The target is the magnesium transporter MgtE intracellular domain-containing protein from Pseudomonadota.

Target sequence: MTEVEVKKTQESLQDRLAQVVELLQRQRVVEDLTHRQEGHHHDRVENLVHRQNLVELQRKLDDLHSADVAYILEALPLEERLTVWQLVKAERDGDILLEVSDSVRETLIADMDDHELLAAAKEMDADELADLAPSCRETSSMS

Starting nanobody, numbered sequentially rather than by an antibody scheme: DVQLQASGGGSVQAGGSLRLSCVASQNIGISNRRGWYRQVPGSQRERVALIFFGLTKYAGSVEGRFTISRDNAKNSIYLQMNNLKPEDSAVYYCRAIKSEIYWGQGTQVTVSS

A model of the two together, with the target as the first chain:
Amino acid sequence: MTEVEVKKTQESLQDRLAQVVELLQRQRVVEDLTHRQEGHHHDRVENLVHRQNLVELQRKLDDLHSADVAYILEALPLEERLTVWQLVKAERDGDILLEVSDSVRETLIADMDDHELLAAAKEMDADELADLAPSCRETSSMS
Amino acid sequence: DVQLQASGGGSVQAGGSLRLSCVASQNIGISNRRGWYRQVPGSQRERVALIFFGLTKYAGSVEGRFTISRDNAKNSIYLQMNNLKPEDSAVYYCRAIKSEIYWGQGTQVTVSS
């Protein structure tokens, strides 16, 4: 395989991250503009734009492997990270939690309720749960 | 540094309604995740409602009865609680996320049989 194919693969993941960031920034810009203008009609147009952008974002996340979603979560600041996390389908939570660093995992778990945590843990075997025990322990102690 | 002020708690009879308010000390941004949580003594804090980008999510136990909303001009979110039940009694907290996680002071909701 040539170095060109390797570059195309790396650029594709970076391109997907940039697209996720752009969609998140579009949402913020639209809401900032409507917040400043005391809009009378902004509700209907704003809702349609938000819906289209969120559907596109969810579709892009659905097409990524769990390791690629983890890469995106690692790259995002806290607010955007948790927004993307909420848009990921719940059945993928366990796989993604195993792929992220300990520090990112803690931020994701802290945003999950107990029902969501139990559902994710049911998809893990004993070795996988043992690997996550430090993060889960911190969440339990915060109750 | 952001401060959140929660208010609107109180005592009501079962079947009654309350509206909680949470005001931020500064503009948090309209894309920021905001929500309501509640805690009964001896239990873990649970997420009740979440709002971001015009999406809302609710705990199953409150869906259909509670409505989260926001007024970005007032830096505020609200929780309209209808058809209240005794099991809804708890301290309710608002939360906002930006660079850090910010919590409001709790407001007590008590629902009598």
């Amino acid at each position: 395989m040539t170095e060109v194919e390797v570059k195309k693969t790396q650029e594709s993941l970076q391109d997907r991250l940039a697209q996720v960031v752009e969609l998140l920034q579009r949402q913020r810009v639209v809401e900032d503009l409507t917040h400043r203008q005391e809009g009378h009609h902004h509700d209907r147009v704003e809702n349609l734009v938000h819906r289209q952008n969120l559907v596109e974002l969810q579709r892009k996340l659905d097409d990524l492997h769990s390791a690629d979603v983890a890469y995106i979560l690692e790259a995002l600041p806290l607010e955007e990270r948790l927004t993307v996390w909420q848009l990921v389908k719940a059945e993928r939570d366990g796989d993604i939690l195993l792929e992220v660093s300990d520090s990112v995992r803690e931020t994701l778990i802290a945003d999950m309720d107990d029902h969501e945590l139990l559902a994710a843990a049911k998809e893990m075997d004993a070795d996988e749960l043992a690997d996550l025990a430090p993060s889960c322990r911190e969440t339990s102690s915060m109750s | 540094d952001v401060q959140l002020q929660a208010s609107g708690g109180g005592s009501v009879q079962a079947g009654g309604s309350l509206r909680l308010s949470c005001v931020a000390s500064q503009n948090i941004g309209i894309s920021n995740r905001r929500g309501w949580y509640r805690q009964v003594p001896g239990s873990q804090r649970e997420r009740v409602a979440l709002i971001f980008f015009g999406l809302t999510k609710y705990a199953g136990s409150v869906e259909g009865r509670f409505t989260i909303s926001r007024d970005n001009a007032k830096n505020s979110i609200y929780l309209q609680m209808n058809n209240l039940k005794p099991e809804d009694s708890a301290v309710y907290y608002c939360r906002a996320i930006k660079s850090e996680i910010y919590w409001g002071q709790g407001t007590q909701v008590t629902v009598s049989s």

Every structure and every verdict on binding here comes from prediction, not measurement.

The first round tests I30->N in the binder's CDR1, where isoleucine rests against target E31 and H35. The mutation is predicted to be neutral, and the starting design remains the incumbent. N30 finds no steady partner and binder F52 leaves target T83, while binder R33 and N72 gain hydrogen bonds to target Q86 and E31, respectively. These may offset the lost packing.

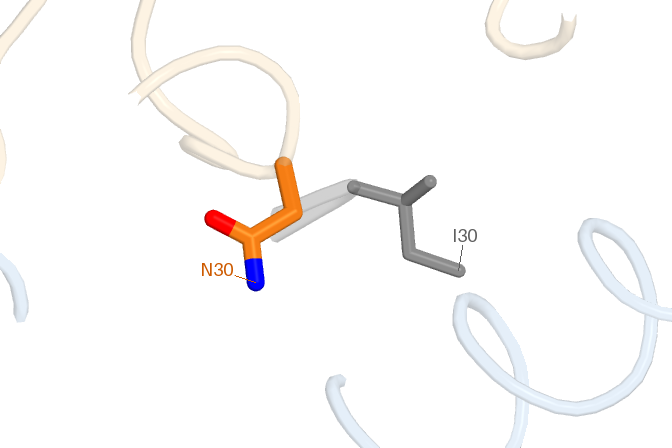
I30->N with the old binder laid onto the new pose, the old side chain gray and the new one orange; target residues, blue in close-ups, are too distant to appear. In every panel, a dashed line is a polar contact in that particular model; the text counts only contacts that most of the models share.

Round two makes I97->N in CDR3, replacing a side chain that lies against target L78 and L82. The variant ranks worse and cannot be placed on the target with confidence. A polar amide is probably a poor partner for two leucines.

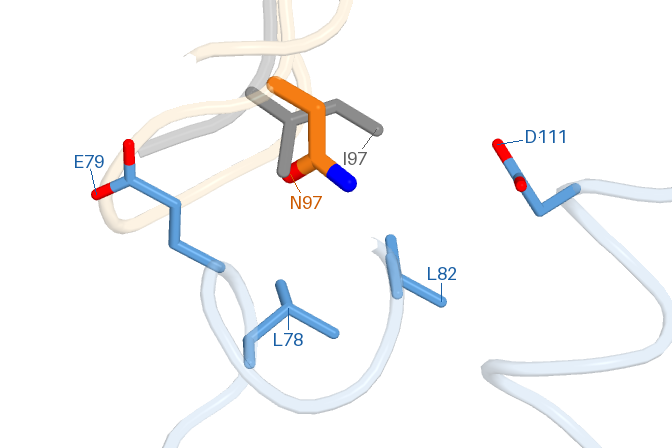
I97->N with target L78, E79, L82 and D111.

Further along CDR3, E100->F replaces a glutamate that only grazes target L78. Computed binding goes down, and no reliable pose emerges. So slight a contact does not explain the loss.

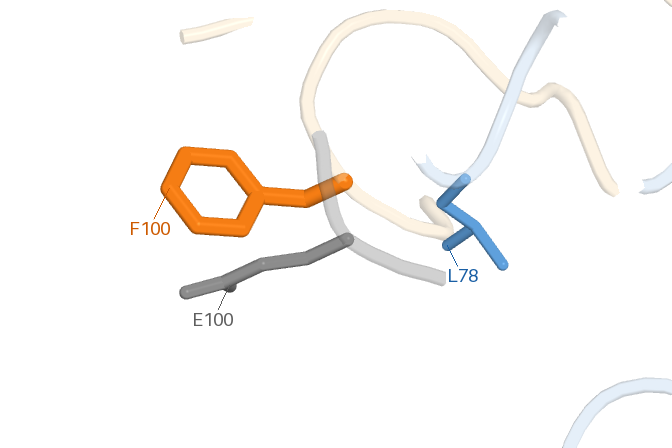
E100->F beside target L78.

Next comes K98->Y, at a binder lysine in marginal contact with target L78 and E79. This is predicted to be deleterious, leaving the binding geometry uncertain. A bulky, rigid ring may be hard to accommodate at this edge of the interface.

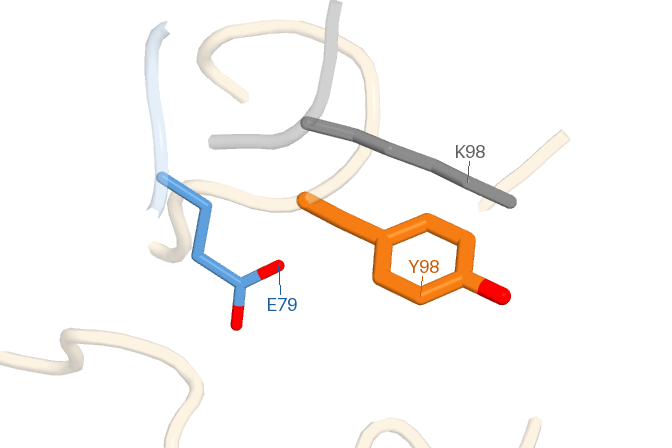
K98->Y near target E79.

Round five combines F52->L in CDR2 with I97->L in CDR3. The phenylalanine lies on target T83 and Q86, and the isoleucine on target L78 and L82. The pair is predicted to bind worse and yields no trustworthy pose. Both positions stay hydrophobic, which suggests that shape matters, but this round cannot apportion the loss between them.

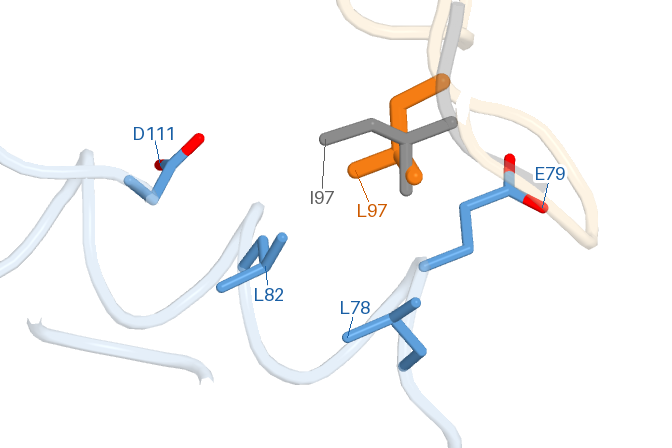
I97->L, one of the paired mutations, with target L78, E79, L82 and D111.

F53->K exchanges a CDR2 ring that touches target L24, Q27 and T83 for a flexible cation. The mutation is predicted to be damaging, and its contacts cannot be assigned. A positive charge may be unwelcome on this partly hydrophobic patch near target R28.

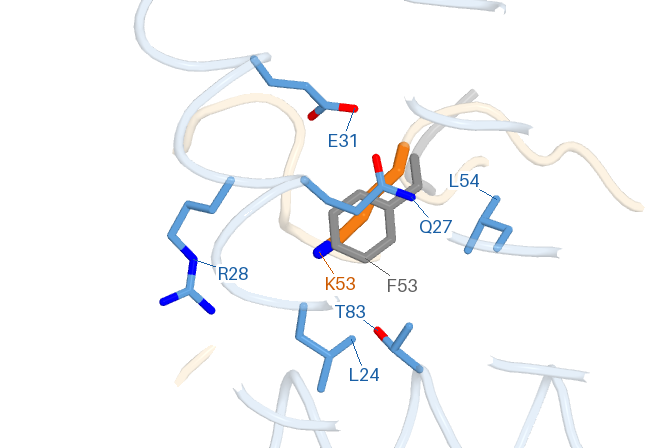
F53->K laid onto the incumbent's pose, among target L24, Q27, R28, E31, L54 and T83.

Round seven tries R33->A in CDR1. The arginine leans on target L82, hydrogen-bonds to its backbone and forms a salt bridge with target D111. Computed binding falls, with no convincing placement of the nanobody. Alanine can supply neither polar interaction and offers much less packing surface, which likely accounts for the drop.

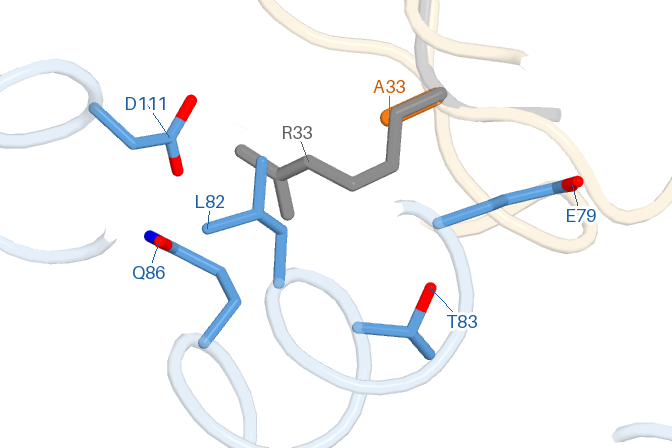
R33->A laid onto the incumbent's pose, with target E79, L82, T83, Q86 and D111.

S31->R alters a CDR1 serine that hydrogen-bonds to target E79 and, through its own backbone, to target E31. The design ranks below the incumbent and has no dependable pose. Although the acidic neighbours would seem to suit arginine, the position may lack room for so long a side chain.

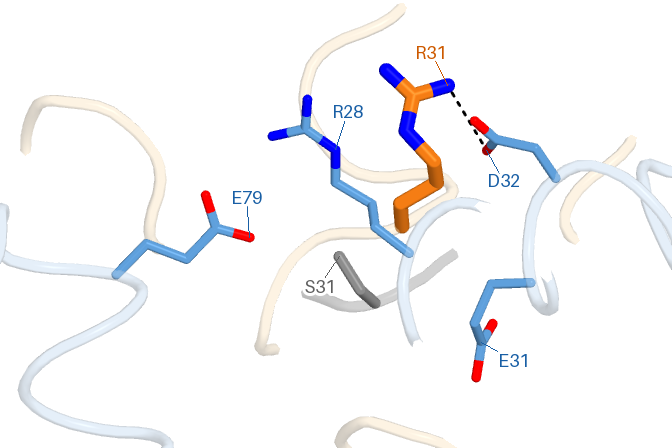
S31->R among target R28, E31, D32 and E79.

Round nine makes F53->N, again removing the binder's ring from target L24, Q27 and T83. It is predicted to be tolerated, with no gain to displace the incumbent. N53 settles against target H50 and L54 instead. In CDR1, I30 gains contact with target E46, and S31 and R33 add hydrogen bonds to target E31 and Q86, while N32 loses its backbone bond to target E79. The ring thus appears dispensable, so the lysine result probably reflects charge or length.

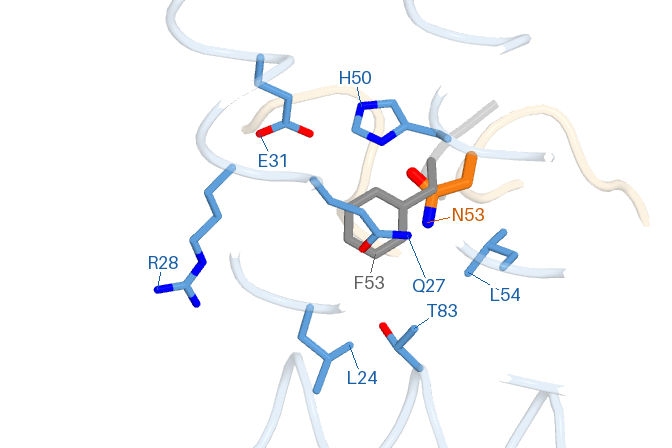
F53->N with target L24, Q27, R28, E31, H50, L54 and T83.

R95->F replaces the CDR3 arginine that forms a salt bridge with target D111. The variant is predicted to bind worse, and its position on the target is unresolved. Phenylalanine cannot pair with a carboxylate, and together with the result at binder R33, this suggests that D111 is best served by both arginines.

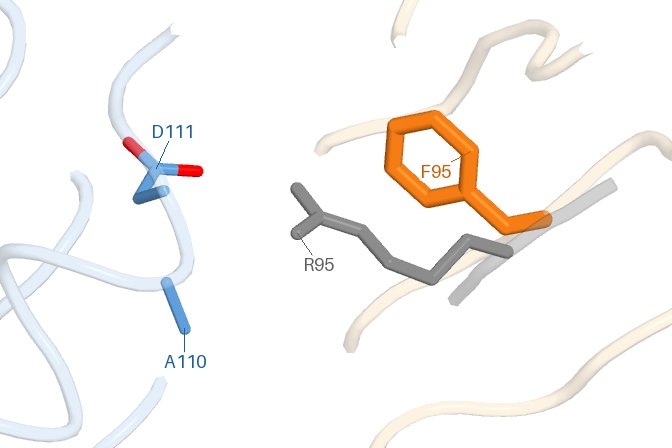
R95->F beside target A110 and D111.

In round eleven, K98->S shortens the binder lysine that skims target L78 and E79. Computed binding is about unchanged, so the starting design stays in place. Serine brushes the same residues just as lightly, implying that the lysine contributes little.

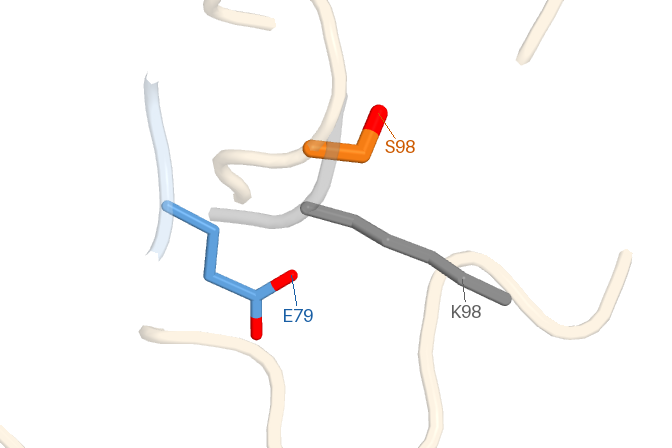
K98->S near target E79.

Round twelve pairs N32->I in CDR1 with K98->R in CDR3. The asparagine sits against target E79 and hydrogen-bonds to it through the binder backbone, while the lysine hardly reaches target L78 and E79. The combination is predicted to be beneficial and becomes the incumbent, carrying both mutations forward.

I32 keeps the E79 interactions and also meets target R28. R98 forms a salt bridge with target E79, though it approaches the like charge of R28. Elsewhere, the backbone of binder I30 hydrogen-bonds to target R28, binder R33 hydrogen-bonds to target Q86, and binder R34 pairs with target E31. Added packing and charge pairing plausibly explain the gain, but neither mutation can be credited alone.

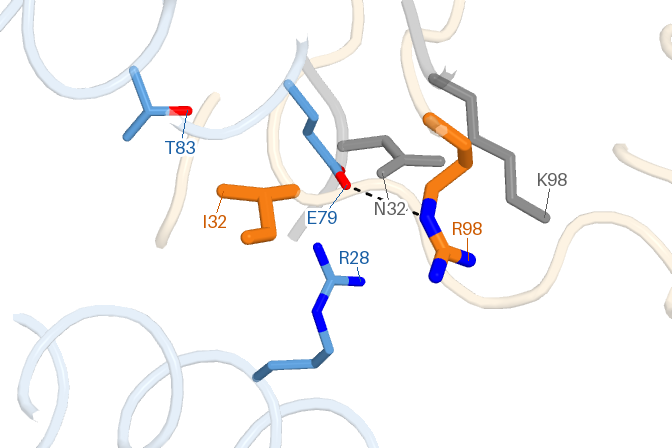
N32->I and K98->R with target R28, E79 and T83.

On this background, F52->T replaces a CDR2 ring that now contacts target Q86 and L87. Computed binding goes up, and the mutation joins the incumbent. T52 fits against target T83 and hydrogen-bonds to Q86, while binder I30 loses touch with target H35. With both a methyl and a hydroxyl, threonine seems well matched to this partly polar stretch of helix.

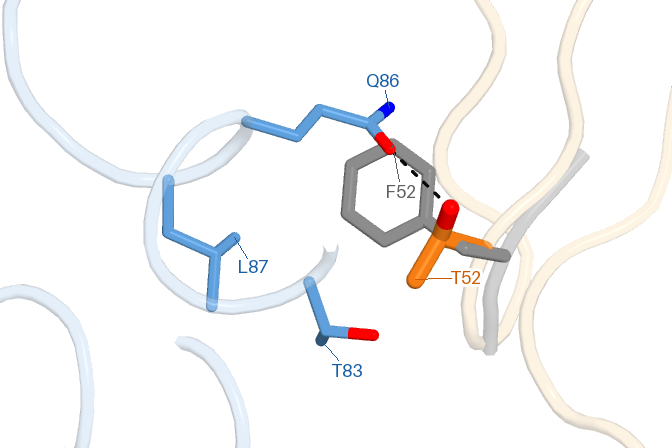
F52->T with target T83, Q86 and L87.

Round fourteen tests T52->Y, at the binder threonine that touches target T83 and bonds to Q86. The variant ranks far worse, and no credible pose is found. Tyrosine also has a hydroxyl, but carries it at the end of a large ring, probably forfeiting the hydrogen bond and crowding the helix.

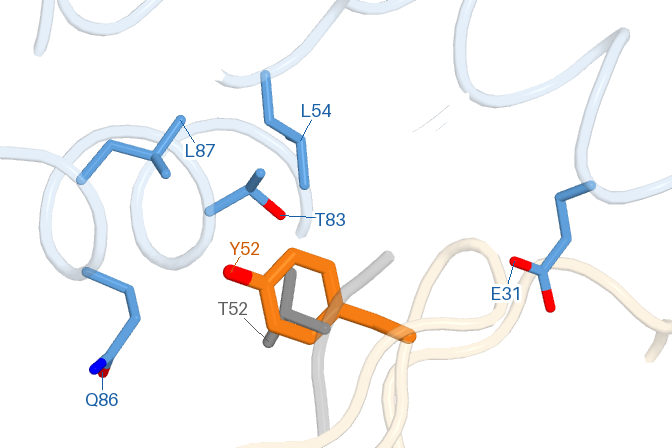
T52->Y among target E31, L54, T83, Q86 and L87.

E100->I revisits the CDR3 glutamate at the fringe of target L78. It is predicted to be severely damaging, with no well-defined complex. Two different hydrophobic replacements have now lost ground here. The glutamate may support the loop's conformation or charge balance, though the contacts do not establish this.

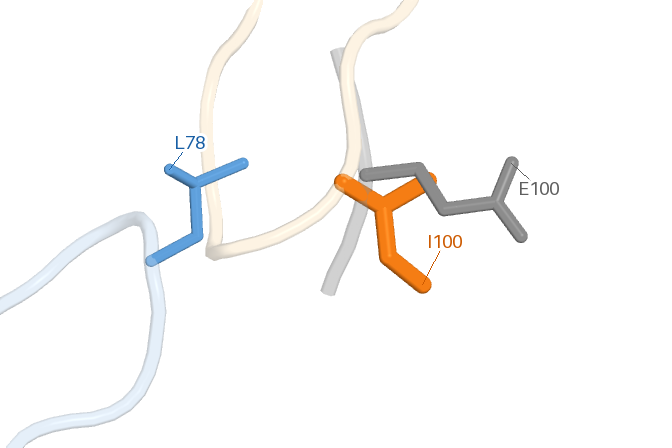
E100->I laid onto the incumbent's pose, near target L78.

Next door in the binder, S99->L enlarges a serine that also makes only glancing contact with target L78. Computed binding drops sharply, and the pose becomes uncertain. The contacts offer no explanation, but a larger hydrophobic residue might disturb the CDR3 loop.

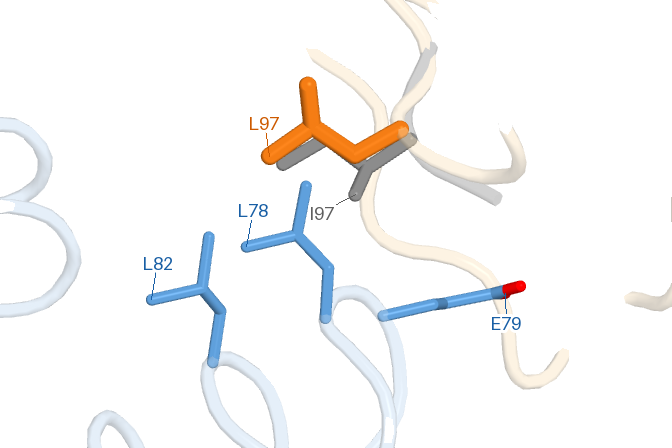
S99->L laid onto the incumbent's pose, with no target residue near enough to draw.

Round seventeen makes I97->L by itself, where the incumbent's isoleucine nestles against target L78, E79 and L82. The mutation is predicted to be strongly deleterious and leaves no reliable contacts to inspect. Leucine has the same size and similar hydrophobicity, so the likely cause is moving the branch from the beta carbon to the gamma carbon.

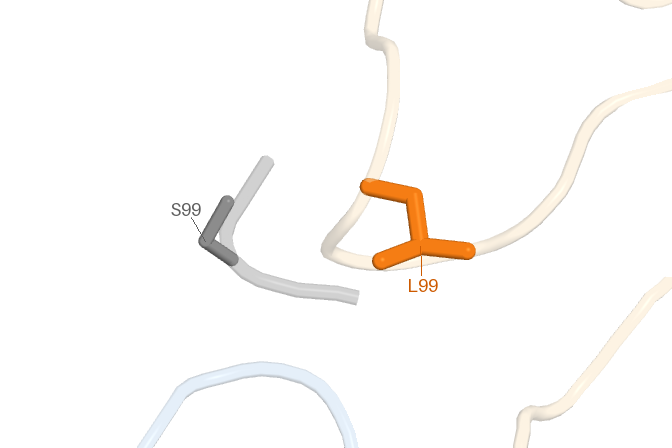
I97->L laid onto the incumbent's pose, with target L78, E79 and L82.

I97->V removes one carbon from that same binder isoleucine on target L78, E79 and L82. The variant is predicted to bind better and takes over as the incumbent. Valine retains those partners. Binder R33 gains packing against target Q86 but loses its hydrogen bond to the L82 backbone, binder R70 gains a hydrogen bond to target N47, and binder N72 parts from target H35. Taken with the asparagine and leucine results, this points to a preference for a compact, beta-branched hydrophobic residue.

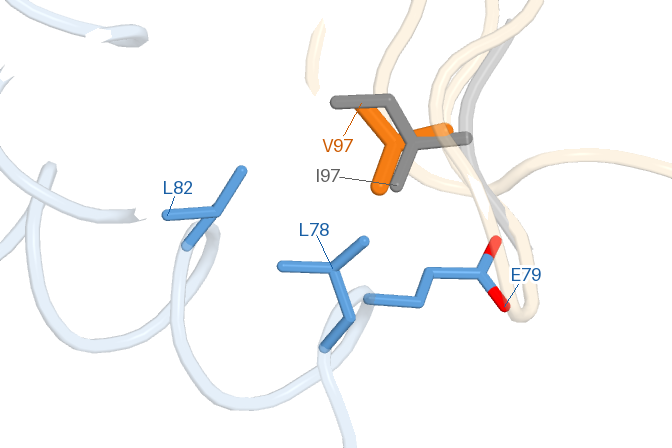
I97->V with target L78, E79 and L82.

The best design overall carries N32->I, F52->T, I97->V and K98->R. It ranks far better than the start, and its predicted interface is moderately confident.

Final sequence: DVQLQASGGGSVQAGGSLRLSCVASQNIGISIRRGWYRQVPGSQRERVALITFGLTKYAGSVEGRFTISRDNAKNSIYLQMNNLKPEDSAVYYCRAVRSEIYWGQGTQVTVSS

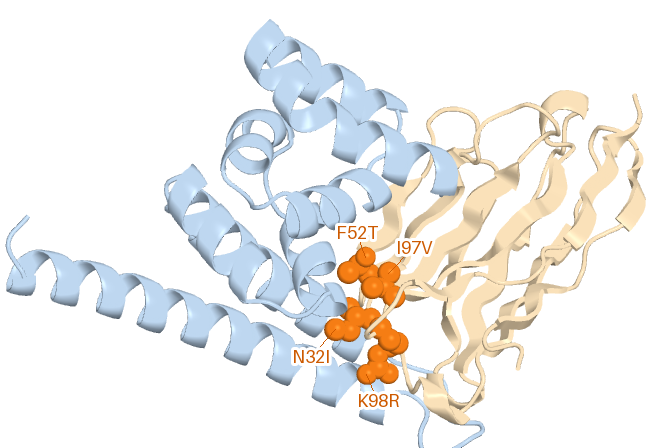
The whole final complex, with the target pale blue, the binder pale orange and the side chains that differ from the start as orange spheres.

The predictions favor a binder that meets this target's acidic residues with well-placed positive charges. Binder R33 and R95 both pair with target D111, and replacing either lowers computed binding. In the final model, binder R34 and R70 also pair with target E31, binder R47 with target D113 and E116, and binder K57 with target E116, although none of these positions is tested by mutation.

Against the target helix running from L78 to Q86, the predictions favor small, beta-branched side chains: valine at binder position 97 for the leucines, and threonine at 52 for T83 and Q86. Around target E79, binder I32 and R98 are favored as a pair. There is some latitude on the starting background, where asparagine at binder position 30 or 53, or serine at 98, is predicted to be tolerated.

The predictions argue against leucine or asparagine at binder position 97, tyrosine at 52 or 98, and hydrophobic replacements for S99 or E100, however peripheral those two look. They also disfavor arginine at 31 and lysine at 53, so even on this acidic surface, added positive charge appears to need both room and a suitable partner.